Target, a ribosomal subunit interface protein from Vibrio (possibly a single domain): MNINFNTQSIVLSESMRSHCVTKADHLFALHPQATEIFVSIIHHRSYGQYDVELKVHAEHQWCFVKHSGDEFYHVAAEAFSAMTQKLRKQKTKAKKELRDHSLEVEHDE

Starting design, an 89-residue minibinder: NEEDEEEEEEIEKELKELRKKIEKAKTEEELDKYEDEVDELFKKVDEIFAKIGMRNPNISPEALARIKKLYDMAVAAMLLIDRLEDELQ

The predicted pose of the binder on its target:
């Protein structure tokens, strides 16, 4: 379980870093197949915007989300929520496809 | 603050009650419904956590511990749902 930070035009405070680490730990707990997360944070000072980009490697795939807004903590919460939902949807879809595939595969013998 | 702590206590109560319902679930439809309910509680904890972070550039250890407890309860509920769904296969 590896958490990697990449920042542009911002130095993360202890509070900002702790927030992201806490959210990443919960994501890994929910999705133990996830092996690595990249947390990219950009602060656009000229128009007061934060971009939080998450890239997660899980089950041999990369998942990507990016959220933007004017307040860091809400942007980060939205990005992590979106990634969690994306990974959950992939899990639910995989379970449904596995069930349907089992019904169809019986014809190949 | 006292208002946040009241919200945290209510969420904790809801998580405990929801855990009991999850333990009794017999169908995937019930588990899917409870998964949505746990997700809504995750979002409520996210809102409280964001408010605390915005107010305090250094989050107090006590506030962080209370928030982590709520997240841990929600994660445990989701993991139980996942295990029960696998057992119904």
């Amino acid at each position: 379980m590896n958490i990697n930070f990449n920042t542009q035009s911002i130095v993360l405070s202890e509070s900002m870093r702790s927030h992201c680490v806490t959210k990443a730990d919960h994501l890994f707990a929910l999705h133990p197949q996830a092996t690595e997360i990249f947390v990219s944070i950009i602060h656009h000072r000229s128009y007061g915007q934060y971009d939080v980009e998450l890239k997660v490697h899980a089950e041999h795939q990369w998942c990507f989300v990016k959220h933007s807004g004017d307040e860091f903590y809400h942007v980060a919460a939205e990005a992590f929520s979106a990634m969690t939902q994306k990974l959950r949807k992939q899990k639910t879809k995989a379970k449904k496809e596995l069930r349907d595939h089992s019904l169809e595969v019986e014809h190949d013998e | 603050n006292e208002e946040d702590e009241e919200e945290e206590e209510e969420i904790e109560k809801e998580l405990k009650e929801l855990r009991k319902k999850i333990e009794k679930a017999k169908t995937e439809e019930e588990l899917d419904k409870y998964e949505d309910e746990v997700d809504e509680l995750f979002k409520k904890v996210d809102e409280i956590f964001a408010k605390i972070g915005m107010r305090n550039p250094n989050i107090s250890p006590e506030a962080l511990a209370r928030i982590k407890k709520l997240y841990d309860m929600a994660v445990a509920a989701m993991l139980l749902i996942d295990r029960l769904e696998d057992e119904l296969q």

The site is mostly helical. Target residues His19, Thr22, His26, Leu30 and Tyr73 offer surfaces to pack against, while Lys23, Arg88, Lys91, Lys95 and Arg99 supply positive charge. The binder faces them with its second and third helices.

All structures here are computed, and every statement about binding rests on a prediction, not a measurement. Each round mutates the binder and compares the result with the incumbent, the best design so far.

## Round 1: position 64

What happens when Leu64, in helix 3, goes to Ser? The mutation is expected to hurt badly. Leucine only grazes target Ser18 and Thr22, but serine keeps no steady contact, and binder Lys68 also leaves Thr22. Leucine's nonpolar bulk may hold this part of the binder in position.

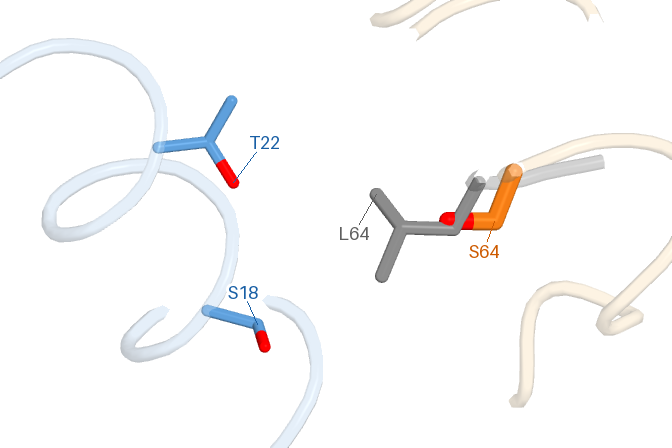
Leu64 to Ser near Ser18 and Thr22, with the old side chain gray, the new one orange and target residues blue. Here and below, any dashes link polar atoms that lie close in one sampled model; the discussion ignores those that don't recur across predictions.

## Round 2: position 85

How does Glu85 to Gln fare, further along helix 3? It is expected to help, and joins the incumbent. The salt bridge to target Lys95 disappears, while binder Asp46 gains packing on target Ala77. Neighboring Asp86 already pairs with that lysine, so the glutamate may be dispensable, though the contacts do not clearly explain the gain.

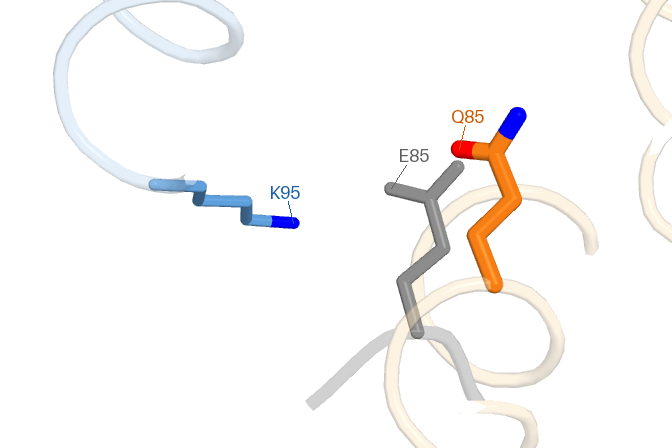
Glu85 to Gln beside target Lys95.

## Round 3: position 64

What about Leu64 to Ile? This is expected to hurt. Leucine brushes target Thr22, and isoleucine brushes Ser18 and Thr22, so contacts say little. Isoleucine keeps the nonpolar bulk that serine lacks, but branches next to the backbone, which may suit the helix less well.

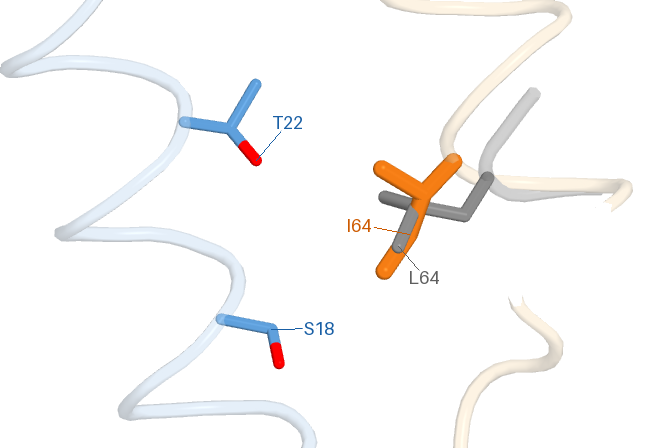
Leu64 to Ile near target Ser18 and Thr22.

## Round 4: position 35

In helix 2, what does Glu35 to Gln do? The prediction is that it hurts. A salt bridge with target Arg88 fades to a glancing contact. Binder Tyr71 gains a hydrogen bond to target Lys23, but binder Phe42 comes off target His26. Losing a firm hold on the arginine is the likely cost.

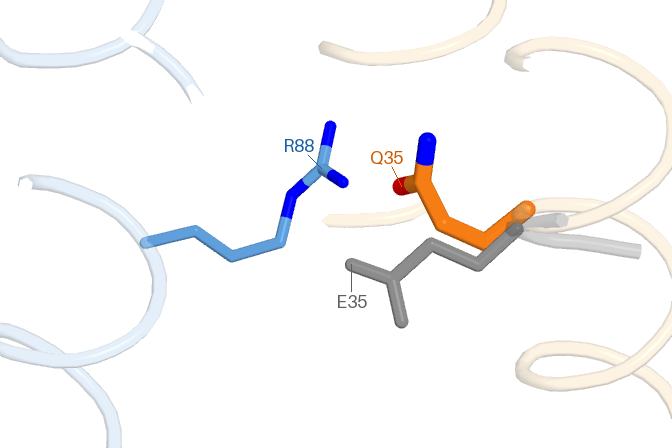
Glu35 to Gln beside target Arg88.

## Round 5: position 58

Does Asn58 to Leu, in the loop between helices 2 and 3, matter? Predicted binding hardly moves, and the incumbent stays. Asparagine skims target Glu14 and Ser15, whereas leucine packs on Glu14. New contacts also form elsewhere, with target His74 and Leu30, but bring no net benefit.

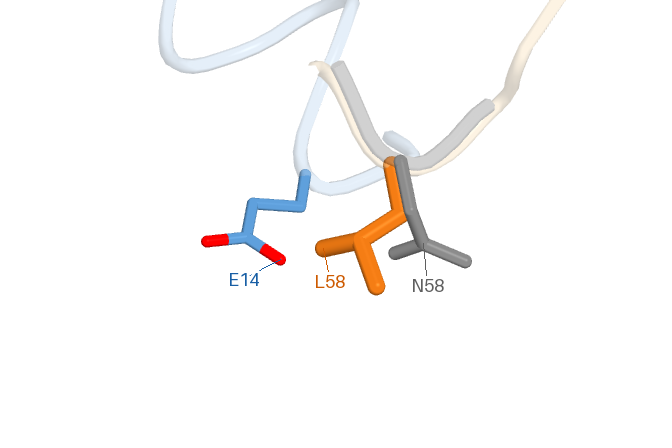
Asn58 to Leu beside target Glu14.

## Round 6: position 72

What follows from Asp72 to Gly in helix 3? The mutation is expected to help and is carried forward. Neither residue contacts the target steadily, but binder Glu47 gains a hydrogen bond to target His74, and binder Leu79 packs on target Leu30. Glycine usually destabilizes helices, so the benefit is presumably indirect, perhaps a shift in how this one sits.

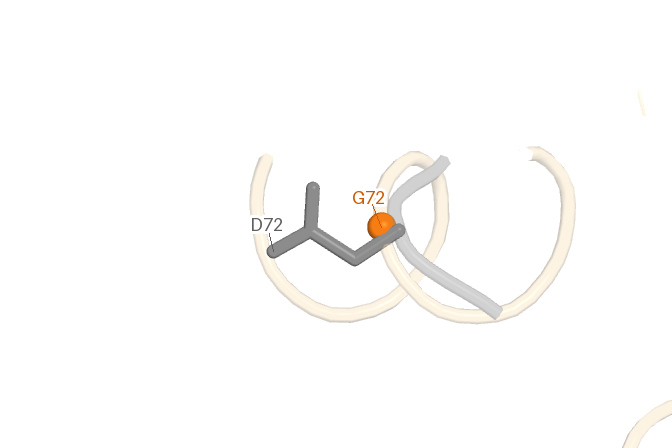
Asp72 to Gly, with no target residue near enough to draw.

## Round 7: position 79

What if Leu79, also in helix 3, goes to Glu? It is expected to hurt. Packing on target Leu30 gives way to a faint contact with Ala29, and binder Pro57 and Ile59 lose backbone hydrogen bonds at target Glu14 and Ser15. A charge probably suits this nonpolar patch poorly.

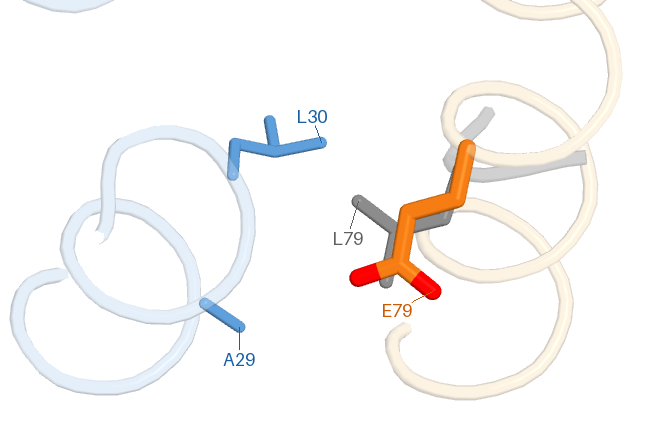
Leu79 to Glu near target Ala29 and Leu30.

## Round 8: positions 11 and 56

How do Ile11 to Val, in helix 1, and Asn56 to Asp, in the loop, fare together? The pair is expected to help, and both enter the incumbent. Position 11 has no steady target contact either way, and position 56 keeps its backbone hydrogen bond to target Ser15. Binder Phe49 shifts from target Thr22 onto Ser18 and Tyr73, possibly a better seat. Neither mutation can be credited alone.

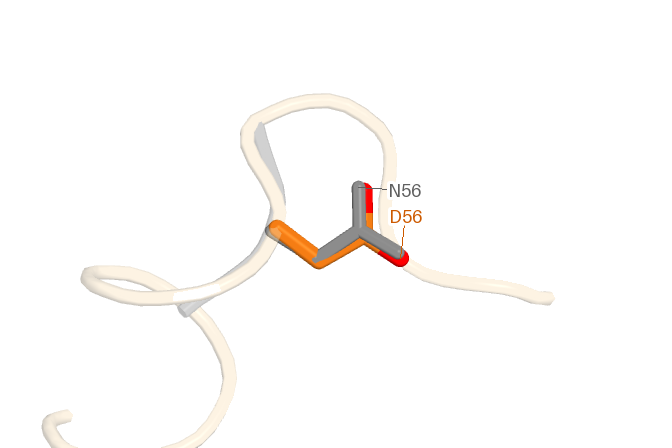
Asn56 to Asp, with no target residue close enough to show.

## Round 9: position 50

What comes of Ala50 to Phe in helix 2? The model expects it to hurt. Alanine packs on target Tyr73, and phenylalanine adds His19, His74 and Ala77. However, binder Asp46 loses target Ala77 and binder Phe49 loses Tyr73. The large ring seems to make its contacts by displacing its neighbors.

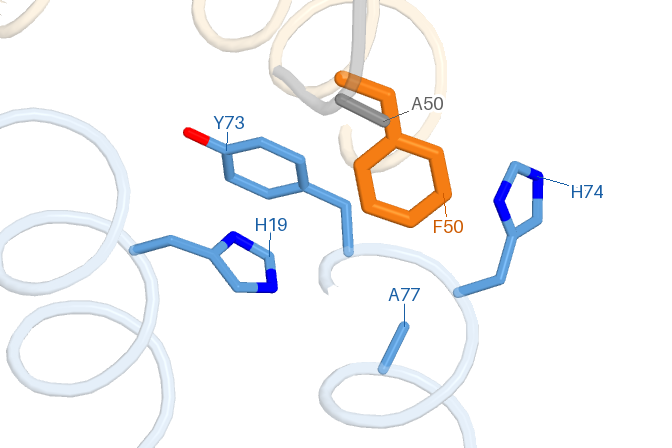
Ala50 to Phe among target His19, Tyr73, His74 and Ala77.

## Round 10: positions 47 and 89

What do Glu47 to Asp, in helix 2, and Gln89 to Asp, at the chain's end, do together? They are expected to make little difference, and neither is kept. Marginal contacts become a hydrogen bond from Asp47 to target His74 and a salt bridge from Asp89 to target Arg99. Such pairings may gain little over contact with water.

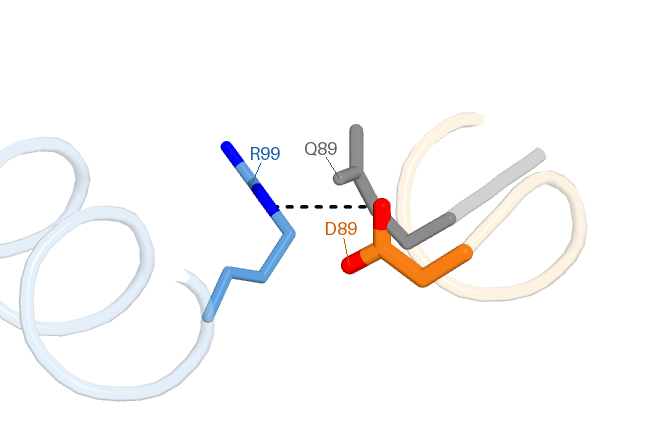
Gln89 to Asp beside target Arg99.

## Round 11: position 58

Does Asn58 to Gln change anything? Predicted binding stays about level, so asparagine remains. The longer amide packs on and hydrogen-bonds to target Glu14, and a backbone hydrogen bond forms with Ser15. As with leucine, closer contact brings no advantage, suggesting a tolerant position.

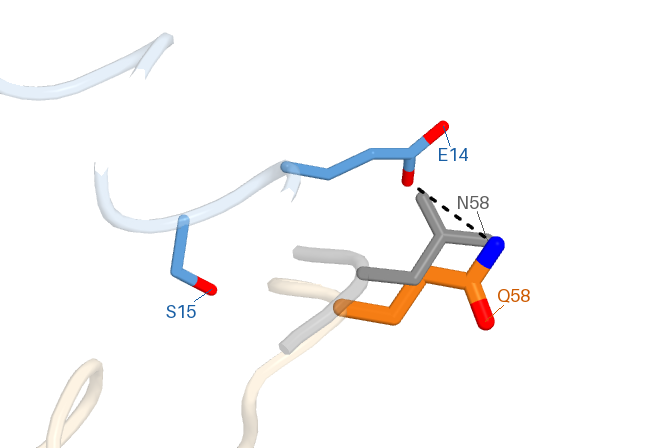
Asn58 to Gln near target Glu14 and Ser15.

## Round 12: positions 49 and 71

What happens with Phe49 to Lys in helix 2 plus Tyr71 to Trp in helix 3? Together they are expected to hurt severely. In the incumbent, Phe49 packs on target Ser18, His19 and Tyr73, and Tyr71 on target Thr22, Lys23 and His26. The mutant cannot be placed reliably, so its contacts are unknown. Either added charge or added bulk could be responsible.

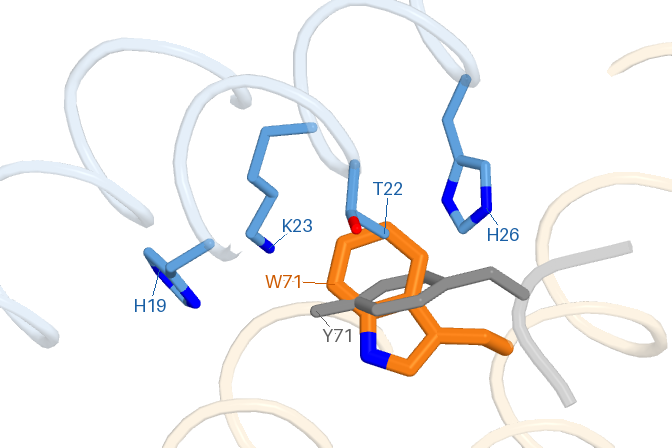
Tyr71 to Trp with target His19, Thr22, Lys23 and His26.

## Round 13: position 35

How does Glu35 to Tyr compare? The expected effect is roughly neutral, and glutamate stays. Tyrosine still packs on target Arg88, with a hydrogen bond replacing the salt bridge. Binder Asp82 picks up that arginine, while binder Asp39 loses it and target Gln85. Unlike glutamine, tyrosine stays engaged, suggesting that firm contact matters more here than charge itself.

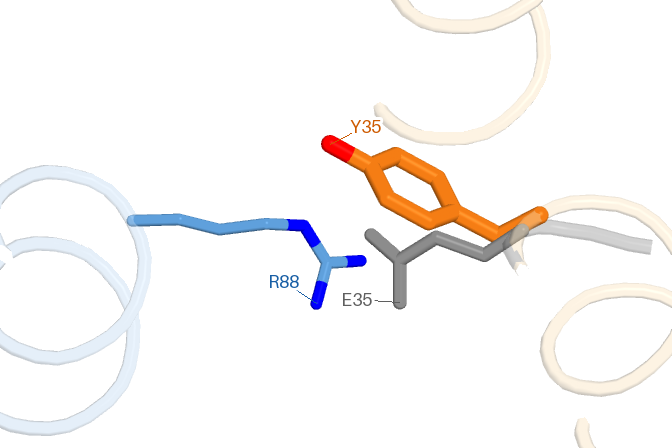
Glu35 to Tyr beside target Arg88.

## Round 14: position 50

What does Ala50 to Leu bring? It is expected to hurt a great deal. Leucine adds target His74 to the Tyr73 contact, but binder Phe49 slides from target Ser18 and Tyr73 to Thr22, and binder Glu35 stops packing on target Arg88. Both larger residues pull Phe49 off Tyr73, which points to limited room.

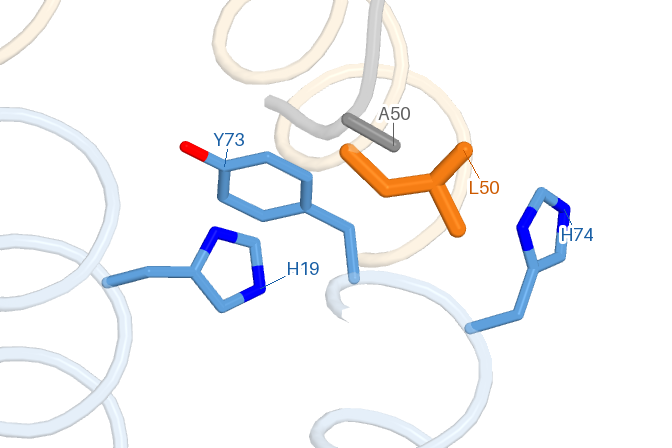
Ala50 to Leu near target His19, Tyr73 and His74.

## Round 15: position 86

Does Asp86 to Glu, late in helix 3, have an effect? It is expected neither to help nor to hurt appreciably, and is not kept. Both acids form a salt bridge with target Lys95, whose flexible side chain can probably accommodate either length.

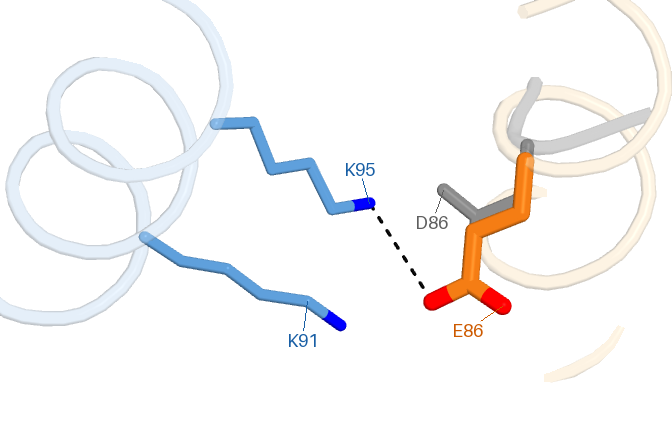
Asp86 to Glu near target Lys91 and Lys95.

## Round 16: position 49

What results from Phe49 to Asp? The mutation is expected to hurt sharply. Packing on target Ser18, His19 and Tyr73 is exchanged for hydrogen bonding to His19 and a salt bridge with Lys23. Binder Asp56 and Pro57 also lose backbone hydrogen bonds to target Ser15 and Glu14, respectively. Polar pairings apparently cannot replace the ring's broad nonpolar surface.

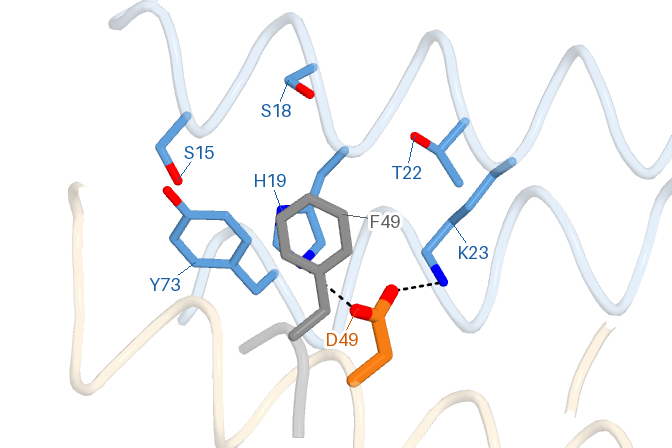
Phe49 to Asp among target Ser15, Ser18, His19, Thr22, Lys23 and Tyr73.

## What this target wants

The best design is the incumbent from round 8, carrying Ile11 to Val, Asn56 to Asp, Asp72 to Gly and Glu85 to Gln. It is predicted to bind far better than the start, with a confidently modelled interface.

Final sequence: NEEDEEEEEEVEKELKELRKKIEKAKTEEELDKYEDEVDELFKKVDEIFAKIGMRDPNISPEALARIKKLYGMAVAAMLLIDRLQDELQ

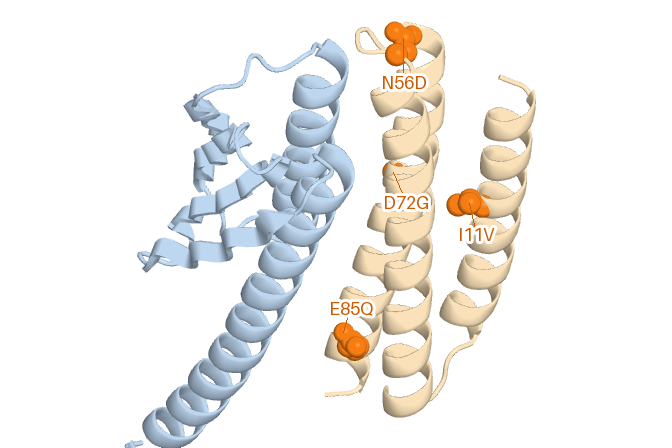
The final complex, with the target pale blue, the binder pale orange and side chains that differ from the start as orange spheres.

The predictions favor a nonpolar center: binder Phe49 against target Ser18, His19 and Tyr73, a small Ala50 beside it, Leu64 near target Ser18, and Leu79 on target Leu30. Binder Phe42, Met54, Tyr71, Val75 and Met78 extend this packing, though none is tested alone, and the loop makes backbone hydrogen bonds with target Glu14 and Ser15.

Around that center, binder position 35 needs a side chain that holds target Arg88, either Glu or Tyr. Binder Asp39, Asp46, Asp82 and Asp86 pair with target Arg88, Lys23, Lys91 and Lys95, respectively, yet the predictions prefer Gln at 85 and Gly at 72 to the original acids. Position 58 tolerates both substitutions tried. The changes to avoid are charge at 49 or 79, bulk at 50, Ser or Ile at 64, and Gln at 35.